Side-chain changes in a nanobody designed against a post-transcriptional regulator

The target was a post-transcriptional regulator, or possibly one domain of it: MPDERNDMEKWRTIIEPFLQSKLNEFQLLGLNHLKMDEFWQFVKESLEKKKEEKPERIHEVVAAVMALTVNDYMNKLRVDLFKDSSNTIDQSIFR

The starting nanobody, numbered sequentially along the chain rather than by an antibody scheme, was: ELQLVESGGGLVQAGGSLTVSCAASGSISSFDVLGWSRQAPGKERELVAEILSIGLTFYADTVKGRFTISRDNAKNTLYLQMNSLKPEDTAMYYCAAIRIYSTRSARDQYWGQGTQVTVSG

Structure prediction before any mutation:
């Protein structure tokens, strides 16, 4: 059911000012080119990692967003790089 | 397209030190993350050090306290100073330059060919 995974998208617009504030924070800390679309994907993935079904309340979502750190983003980047570079550089092309 | 060329690898005795360098064909100042990864025989590739544009650094636990990443934007060069080397540090070392516009596109990631570091003893 594709609709059951779209619950998080409703929050993007509702909490947009808080998302922009957090994005600005990340950019100031060195992620200069990070854009809202990429940041939002990171936020959704981070919130979905929680096992227990959580929040319908705005303050709970905002609190979870404000708790995210650059280190959390670097962990996501490390996973993405590992999937793209290690598997792609496998022996099939560069013999 | 940015090209990255690593150098400075070689054979060193355990407990020794070595600096590897990564020369870029163009400006590295526009990239959000510069980093070093390594791959040992029979192991998966792992990131060991990263540096952001404002100087924040991140290190794998296995190298923390022994390795230091640094950059020289004027020379378009990235460095990894490796101290207190152990046989477990033996690997091919690769540098990377990453622009965080989109992490899903390989075109925003540039990787070098690697330089071999072998720690004996």
């Amino acid at each position: 059911m594709p609709d059951e995974r779209n619950d998080m998208e409703k929050w993007r617009t509702i909490i947009e000012p808080f998302l922009q504030s957090k994005l600005n924070e990340f950019q100031l800390l060195g992620l200069n080119h990070l854009k809202m679309d990429e940041f939002w994907q990171f936020v959704k993935e981070s919130l979905e990692k929680k096992k227990e079904e959580k929040p319908e309340r705005i303050h709970e979502v905002v609190a979870a967003v404000m708790a995210l750190t650059v280190n959390d983003y670097m962990n996501k980047l490390r996973v993405d790089l590992f999937k793209d570079s290690s598997n792609t550089i496998d022996q099939s092309i560069f013999r | 397209e940015l090209q990255l060329v690593e150098s400075g690898g070689g054979l060193v005795q355990a407990g020794g030190s070595l600096t590897v360098s990564c020369a870029a064909s163009g400006s590295i100042s526009s990239f959000d993350v510069l980093g070093w990864s390594r791959q040992a025989p029979g192991k998966e590739r792992e990131l060991v050090a990263e540096i952001l544009s404002i100087g924040l650094t991140f290190y794998a636990d296995t190298v923390k306290g022994r390795f230091t990443i640094s950059r020289d934007n004027a020379k378009n060069t990235l460095y990894l100073q490796m101290n207190s080397l152990k046989p477990e540090d033996t690997a091919m070392y690769y540098c990377a330059a990453i622009r965080i516009y989109s992490t899903r596109s390989a075109r925003d990631q540039y990787w070098g060919q690697g330089t071999q570091v072998t720690v004996s003893g």

All structures and binding outcomes were computational predictions, and none came from measurement.

The first candidate carried I98L/R104N, both in CDR3, and the modelled interface deteriorated relative to the starting design. Binder Ile98 had rested against target Leu81, while Arg104 had only grazed target Asp84. The candidate could not be placed reliably on the target, so its contacts offered no explanation, and neither change could be singled out. The starting design remained the template, the best design so far and the basis for the next changes.

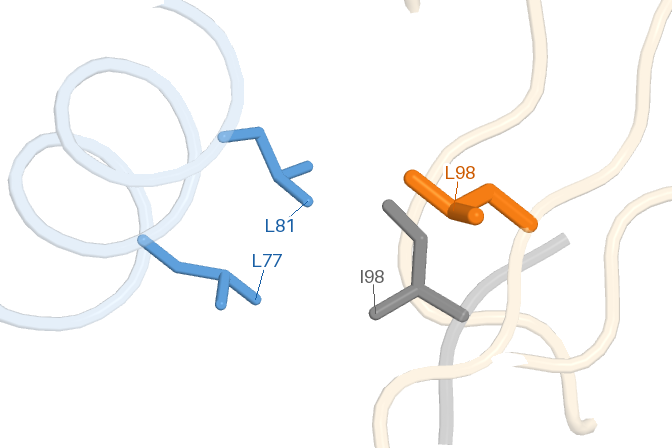
I98L is shown near target Leu77 and Leu81, with the old side chain in gray, the new one in orange and target residues in blue. The close-ups each come from a single predicted structure, whose polar contacts are dashed; the discussion ignores those that don't recur across predictions.

With I54S/Y101P, the modelled interface improved. In CDR2, Ile54 had lain against Leu29 and Gly30 of a target loop; serine still touched Leu29 and also formed a hydrogen bond to its backbone. In CDR3, Tyr101 had contacted target Lys35, whereas proline just reached target Glu38. A small hydroxyl side chain suits exposed backbone, and proline may have stiffened CDR3, but their contributions were not separated. This candidate became the template.

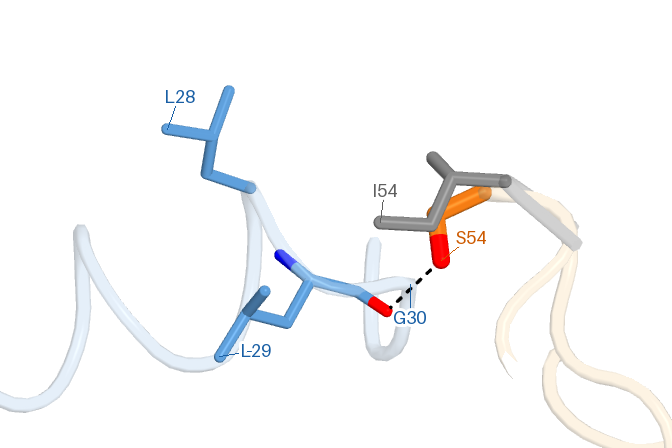
I54S is shown beside target Leu28, Leu29 and Gly30.

The combination L34M/S54V/R107A/Q109Y left the modelled interface about the same. Binder position 34 made no lasting contact with either side chain, and Val54 gave up the hydrogen bond to target Leu29. Ala107 lost the arginine's salt bridge to target Asp80. However, Tyr109 hydrogen-bonded to that aspartate and touched target Leu81 and Asp84, where glutamine had met only Leu81. Gains and losses may have cancelled, and the template was kept.

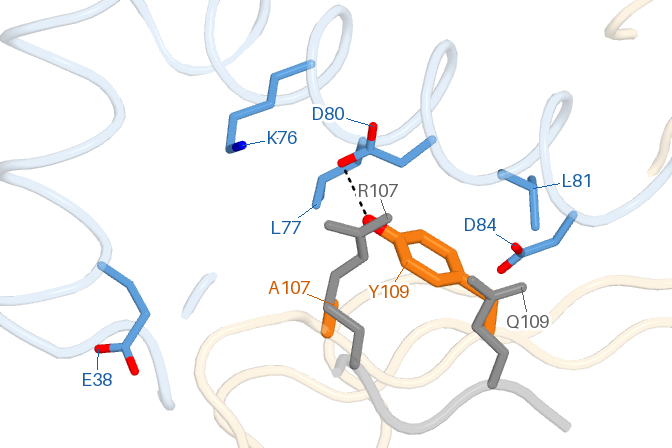
Q109Y and R107A are shown with target Leu77, Asp80, Leu81 and Asp84.

The modelled interface deteriorated with the single CDR1 change D32T. Binder Asp32 had hydrogen-bonded to the backbone of target Asn32 and His33 and to the His33 side chain. Threonine made none of these bonds and merely leaned on target Leu31, while the nanobody shifted and lost contacts through Leu52, Ile98 and Ile100. A carboxylate can accept several hydrogen bonds at once, an arrangement that a lone hydroxyl probably could not reproduce.

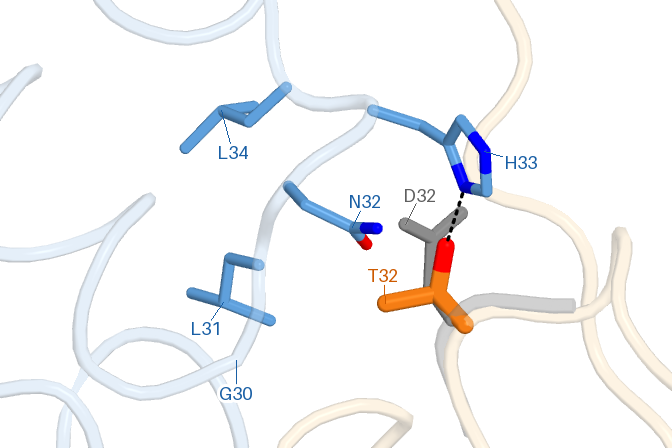
D32T is shown against the target segment from Gly30 to Leu34.

D32N/S53A/S54N/R107S caused a large deterioration of the modelled interface. In the template, Asp32, Ser53 and Ser54 had all hydrogen-bonded to the target loop between Leu29 and His33, and Arg107 had paired with target Asp80. No dependable binding arrangement emerged for the candidate. Disturbing so many polar anchors together was a plausible cause, although the share of each was unknown.

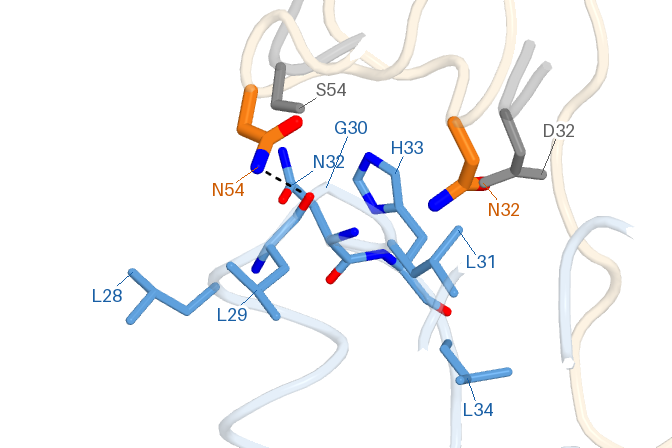
D32N and S54N are shown along the target segment from Leu28 to Leu34.

The next candidate combined D32F/L56A/I100V/Y110Q, and the modelled interface deteriorated sharply. Phenylalanine could not supply the side-chain hydrogen bonds of binder Asp32, and valine shortened Ile100, which had sat against target Leu31, Glu38 and Tyr73. Binder Leu56 had only brushed target Leu29 and Val70, and Tyr110 had lacked a consistent partner. The loss of Asp32 was a likely contributor, but the predicted complex was too uncertain to reveal new contacts.

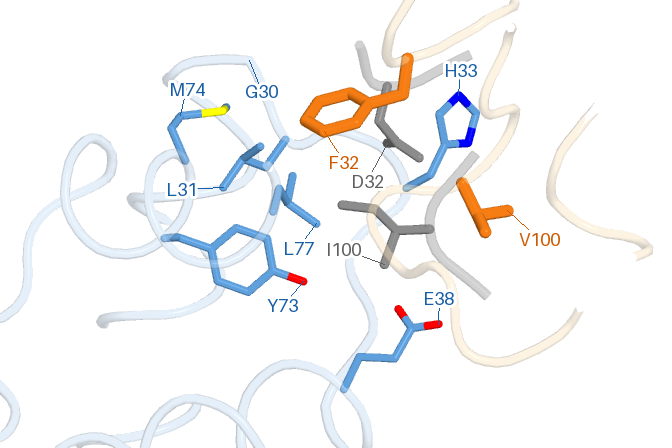
D32F and I100V are shown with target Leu31, His33, Glu38 and Tyr73.

When S102Y was introduced into CDR3, the modelled interface improved. Serine had touched target Lys35, whereas tyrosine lay against Leu77, Asp80 and Leu81 on a target helix, and binder Ile100 gained contact with Leu77 as well. The aromatic ring presumably covered these leucines in a way that serine could not. The change was carried forward in the template.

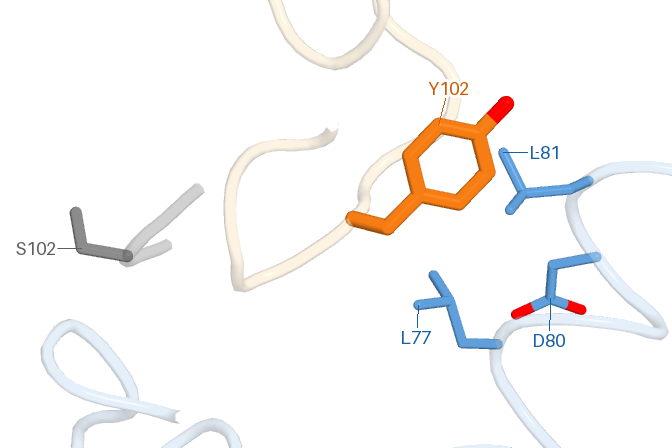
S102Y is shown with target Leu77, Asp80 and Leu81, with the old binder superimposed on the new pose.

After I100N, the modelled interface was essentially unchanged in quality. Isoleucine had contacted target Leu34, Tyr73 and Leu77, while asparagine met target His33 in a shifted complex. Binder Arg99 gained a backbone hydrogen bond to His33, and Pro101 moved from target Glu38 to Leu77, but Ile98 and Tyr102 each lost contact with part of the target helix. The rearrangement appeared to compensate for the missing hydrophobic side chain. The template stayed as it was.

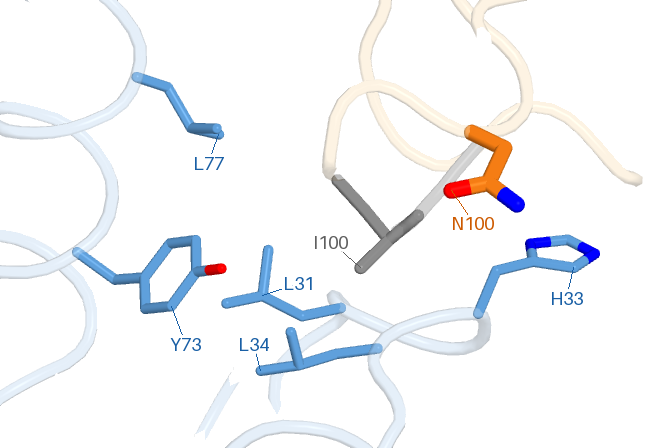
I100N is shown among target His33, Leu34, Tyr73 and Leu77.

T103W made the modelled interface deteriorate. Binder Thr103 had made no regular contact, and tryptophan reached only target Gln41. The nanobody moved, bringing its Leu47 onto target Phe82 but taking Tyr102 away from target Leu77, Asp80 and Leu81. In this setting, the bulky indole seemed to displace more useful packing than it supplied.

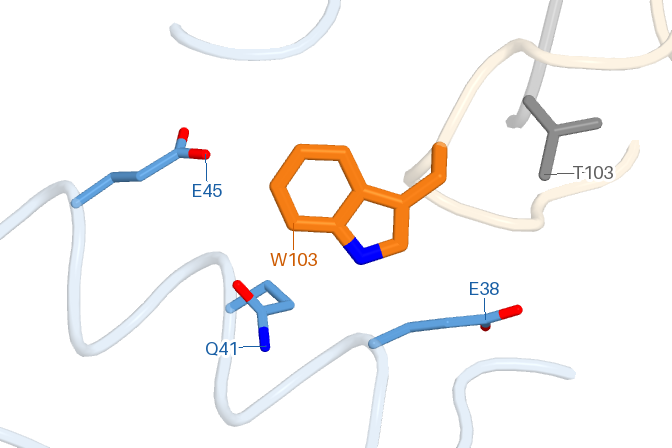
T103W is shown near target Glu38, Gln41 and Glu45.

With D32Q/S54Q/I100H/Y102I, the modelled interface deteriorated severely. The changes replaced Asp32 and Ser54, both hydrogen-bonded to the target loop, along with Ile100 and Tyr102, which had covered target Leu77 and its neighbours. The prediction gave no trustworthy placement of the candidate. Both parts of the site may have been disrupted, but no individual change could be blamed.

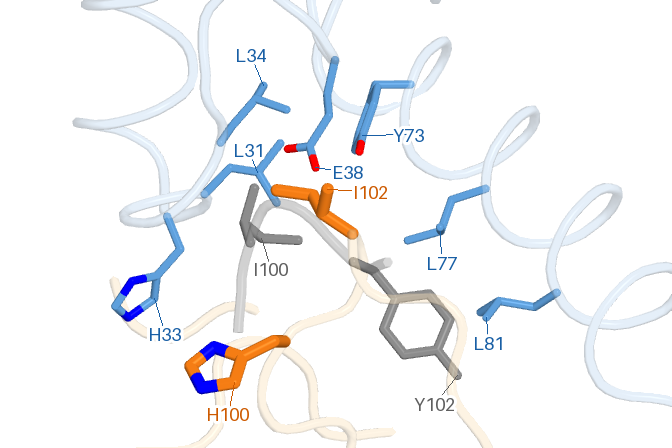
Y102I and I100H are shown with target Leu34, Tyr73, Leu77 and Leu81.

I98L was then tested alone, and the modelled interface deteriorated. Leucine touched target Leu77 and Leu81 just as isoleucine had, so the contacts did not explain the result. The β-branched shape of isoleucine may have fitted better or better supported the base of CDR3, which would also agree with the outcome of I98L/R104N.

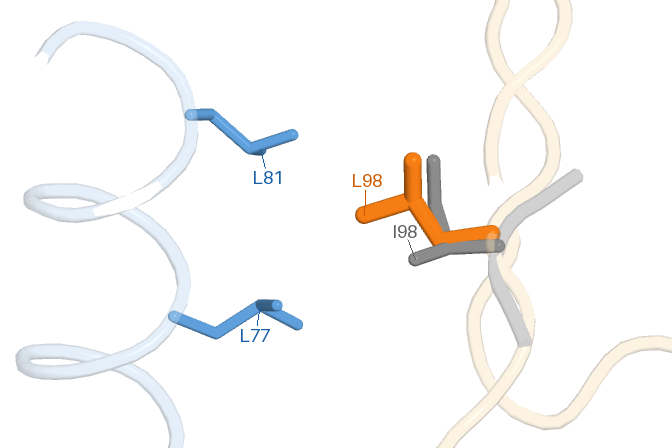
I98L is shown beside target Leu77 and Leu81.

A large deterioration of the modelled interface followed the CDR2 change L52K. Leucine had nestled against target Gly30 and Met74, and with lysine no reliable complex was obtained. A charged amine in this largely nonpolar spot would probably have had to shed water without finding a compensating partner.

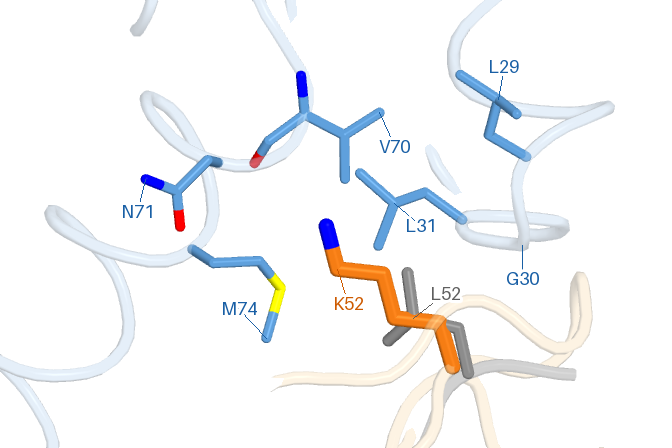
L52K is shown near target Gly30, Leu31 and Met74, with the variant superimposed on the earlier design's pose.

For D32N on its own, the modelled interface deteriorated. The binder's new asparagine hydrogen-bonded to the backbone of target Gly30 and to target Asn32, but lost the aspartate's bonds to target His33 and the Asn32 backbone. Asparagine is nearly the same size, yet lacks the charge and replaces an acceptor oxygen with a donor group. Together with D32T, this suggested that the target loop favored the carboxylate itself.

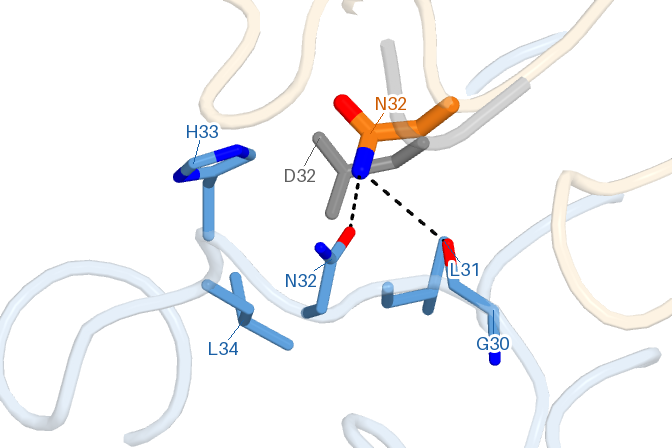
D32N is shown with target Gly30, Leu31, Asn32 and His33.

The pair S54K/R104Y led the modelled interface to deteriorate. Lys54 lay against target Leu29 and Gly30 without serine's backbone hydrogen bond. Tyr104 removed a positive charge that had been close to target Lys83, and it contacted target Asp80 and Asp84. That exchange looked chemically favorable, so the cost may have arisen at position 54, although neither change was tested separately.

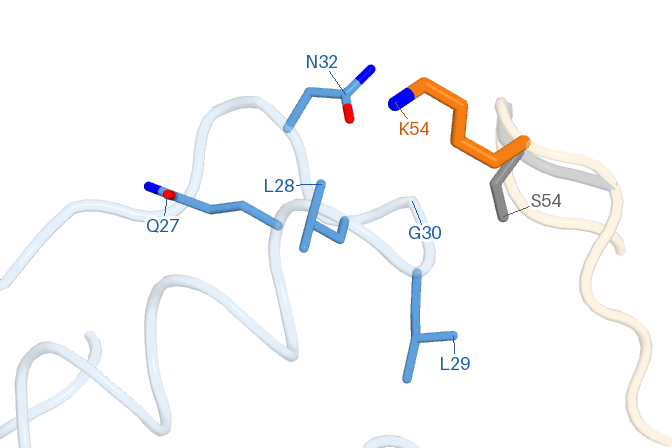
S54K is shown near target Leu28, Leu29 and Gly30, with the old binder superimposed on the new pose.

The next candidate carried F31Y/I100N/T103W/A106G, and the modelled interface improved. Binder positions 31 and 106 had no persistent target contact before or after, and Asn100 only skimmed target His33, giving up the hydrophobic contacts of isoleucine. Unlike the unengaged Thr103, Trp103 settled among target Gln41, Phe42, Glu45, Tyr73, Lys76 and Leu77. It hydrogen-bonded to the backbone of target Glu38 and, through its own backbone, to Tyr73. In the shifted complex, framework Ser37 and Leu47 gained target Phe82, while Ile98 and Tyr102 left target Leu77.

Since I100N alone had been neutral and T103W alone unfavorable, the benefit apparently depended on context. Removing Ile100 may have freed room near target Tyr73 and Leu77, and Gly106 may have let CDR3 bend, but neither idea was tested separately. All four changes entered the template.

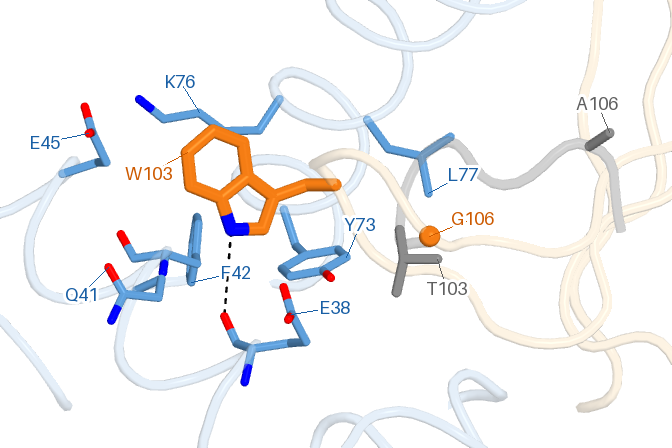
T103W and A106G are shown with target Glu38, Phe42, Tyr73 and Leu77, with the old binder superimposed on the new pose.

The modelled interface deteriorated greatly with W103E. Glutamate retained none of the tryptophan's contacts. The nanobody moved, its Tyr102 turning to target Leu31 and His33, while Ser37 and Leu47 lost target Phe82 and Ile98 lost target Leu81. A carboxylate offers little nonpolar surface and may have been repelled by target Glu38 and Glu45. The result supported Trp103 as an anchor in this template.

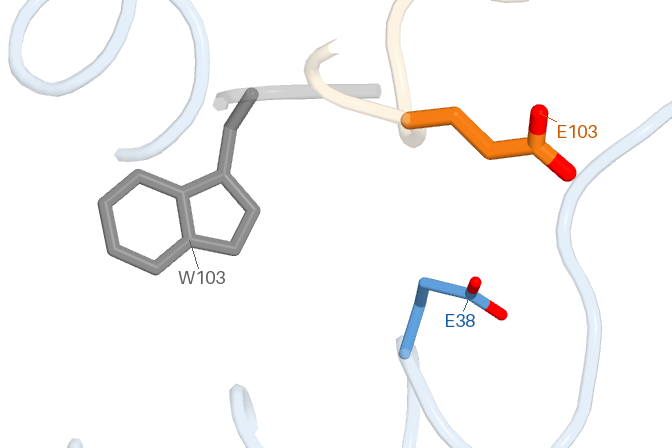
W103E is shown near target Glu38, with the old binder superimposed on the new pose.

With S30T in CDR1, the modelled interface held steady. Serine and threonine both made only glancing contact with target His33, so the added methyl group probably mattered little at this edge of the site. Binder Arg107 lost its salt bridge to target Asp84 without evident cost. The change was not kept.

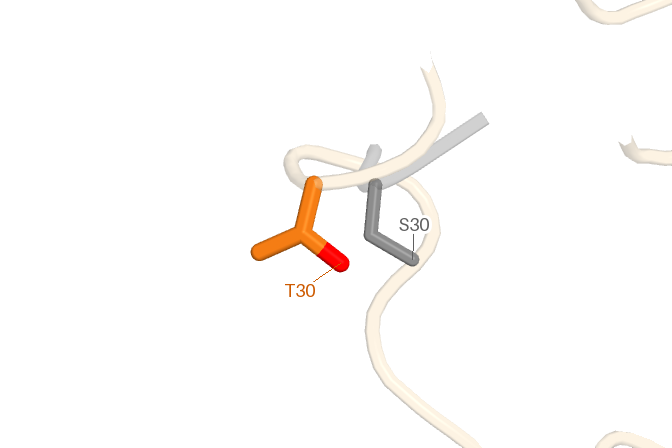
S30T is shown with no target residue near enough to be drawn.

The best design overall carried F31Y/I54S/I100N/Y101P/S102Y/T103W/A106G. Its modelled interface was greatly improved over that of the starting nanobody and was predicted with moderate confidence. Its sequence was: ELQLVESGGGLVQAGGSLTVSCAASGSISSYDVLGWSRQAPGKERELVAEILSSGLTFYADTVKGRFTISRDNAKNTLYLQMNSLKPEDTAMYYCAAIRNPYWRSGRDQYWGQGTQVTVSG

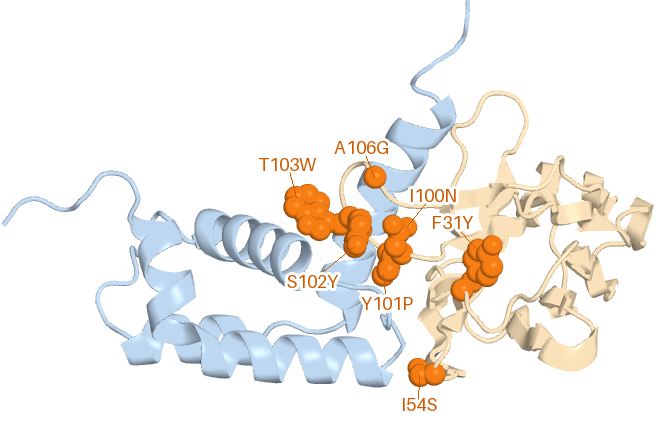
The whole final complex is shown with the target in pale blue, the binder in pale orange and side chains that differ from the start as orange spheres.

Taken together, the predictions favored a binder that met the target's Leu29 to His33 loop with hydrogen bonds and its helices with nonpolar surface. At the loop, they favored aspartate at binder position 32, accompanied by small hydroxyl side chains at 53 and 54, although the serines were never tested singly. Binder Leu52 and Phe58 covered target Met74, Ile98 met target Leu81, and framework residues surrounded target Phe82. In CDR3, tryptophan at 103 was favored between target Phe42, Tyr73 and Leu77, but only alongside its accompanying changes. Tyrosine was preferred to serine at 102 and ended up against target Leu34 and Glu38, while Arg107 complemented target Asp80 and Asp84 without appearing indispensable. The predictions disfavored replacing binder Asp32, even with asparagine, exchanging Ile98 for leucine, and placing lysine at 52 or glutamate at 103, where the site appeared to call for hydrophobic side chains.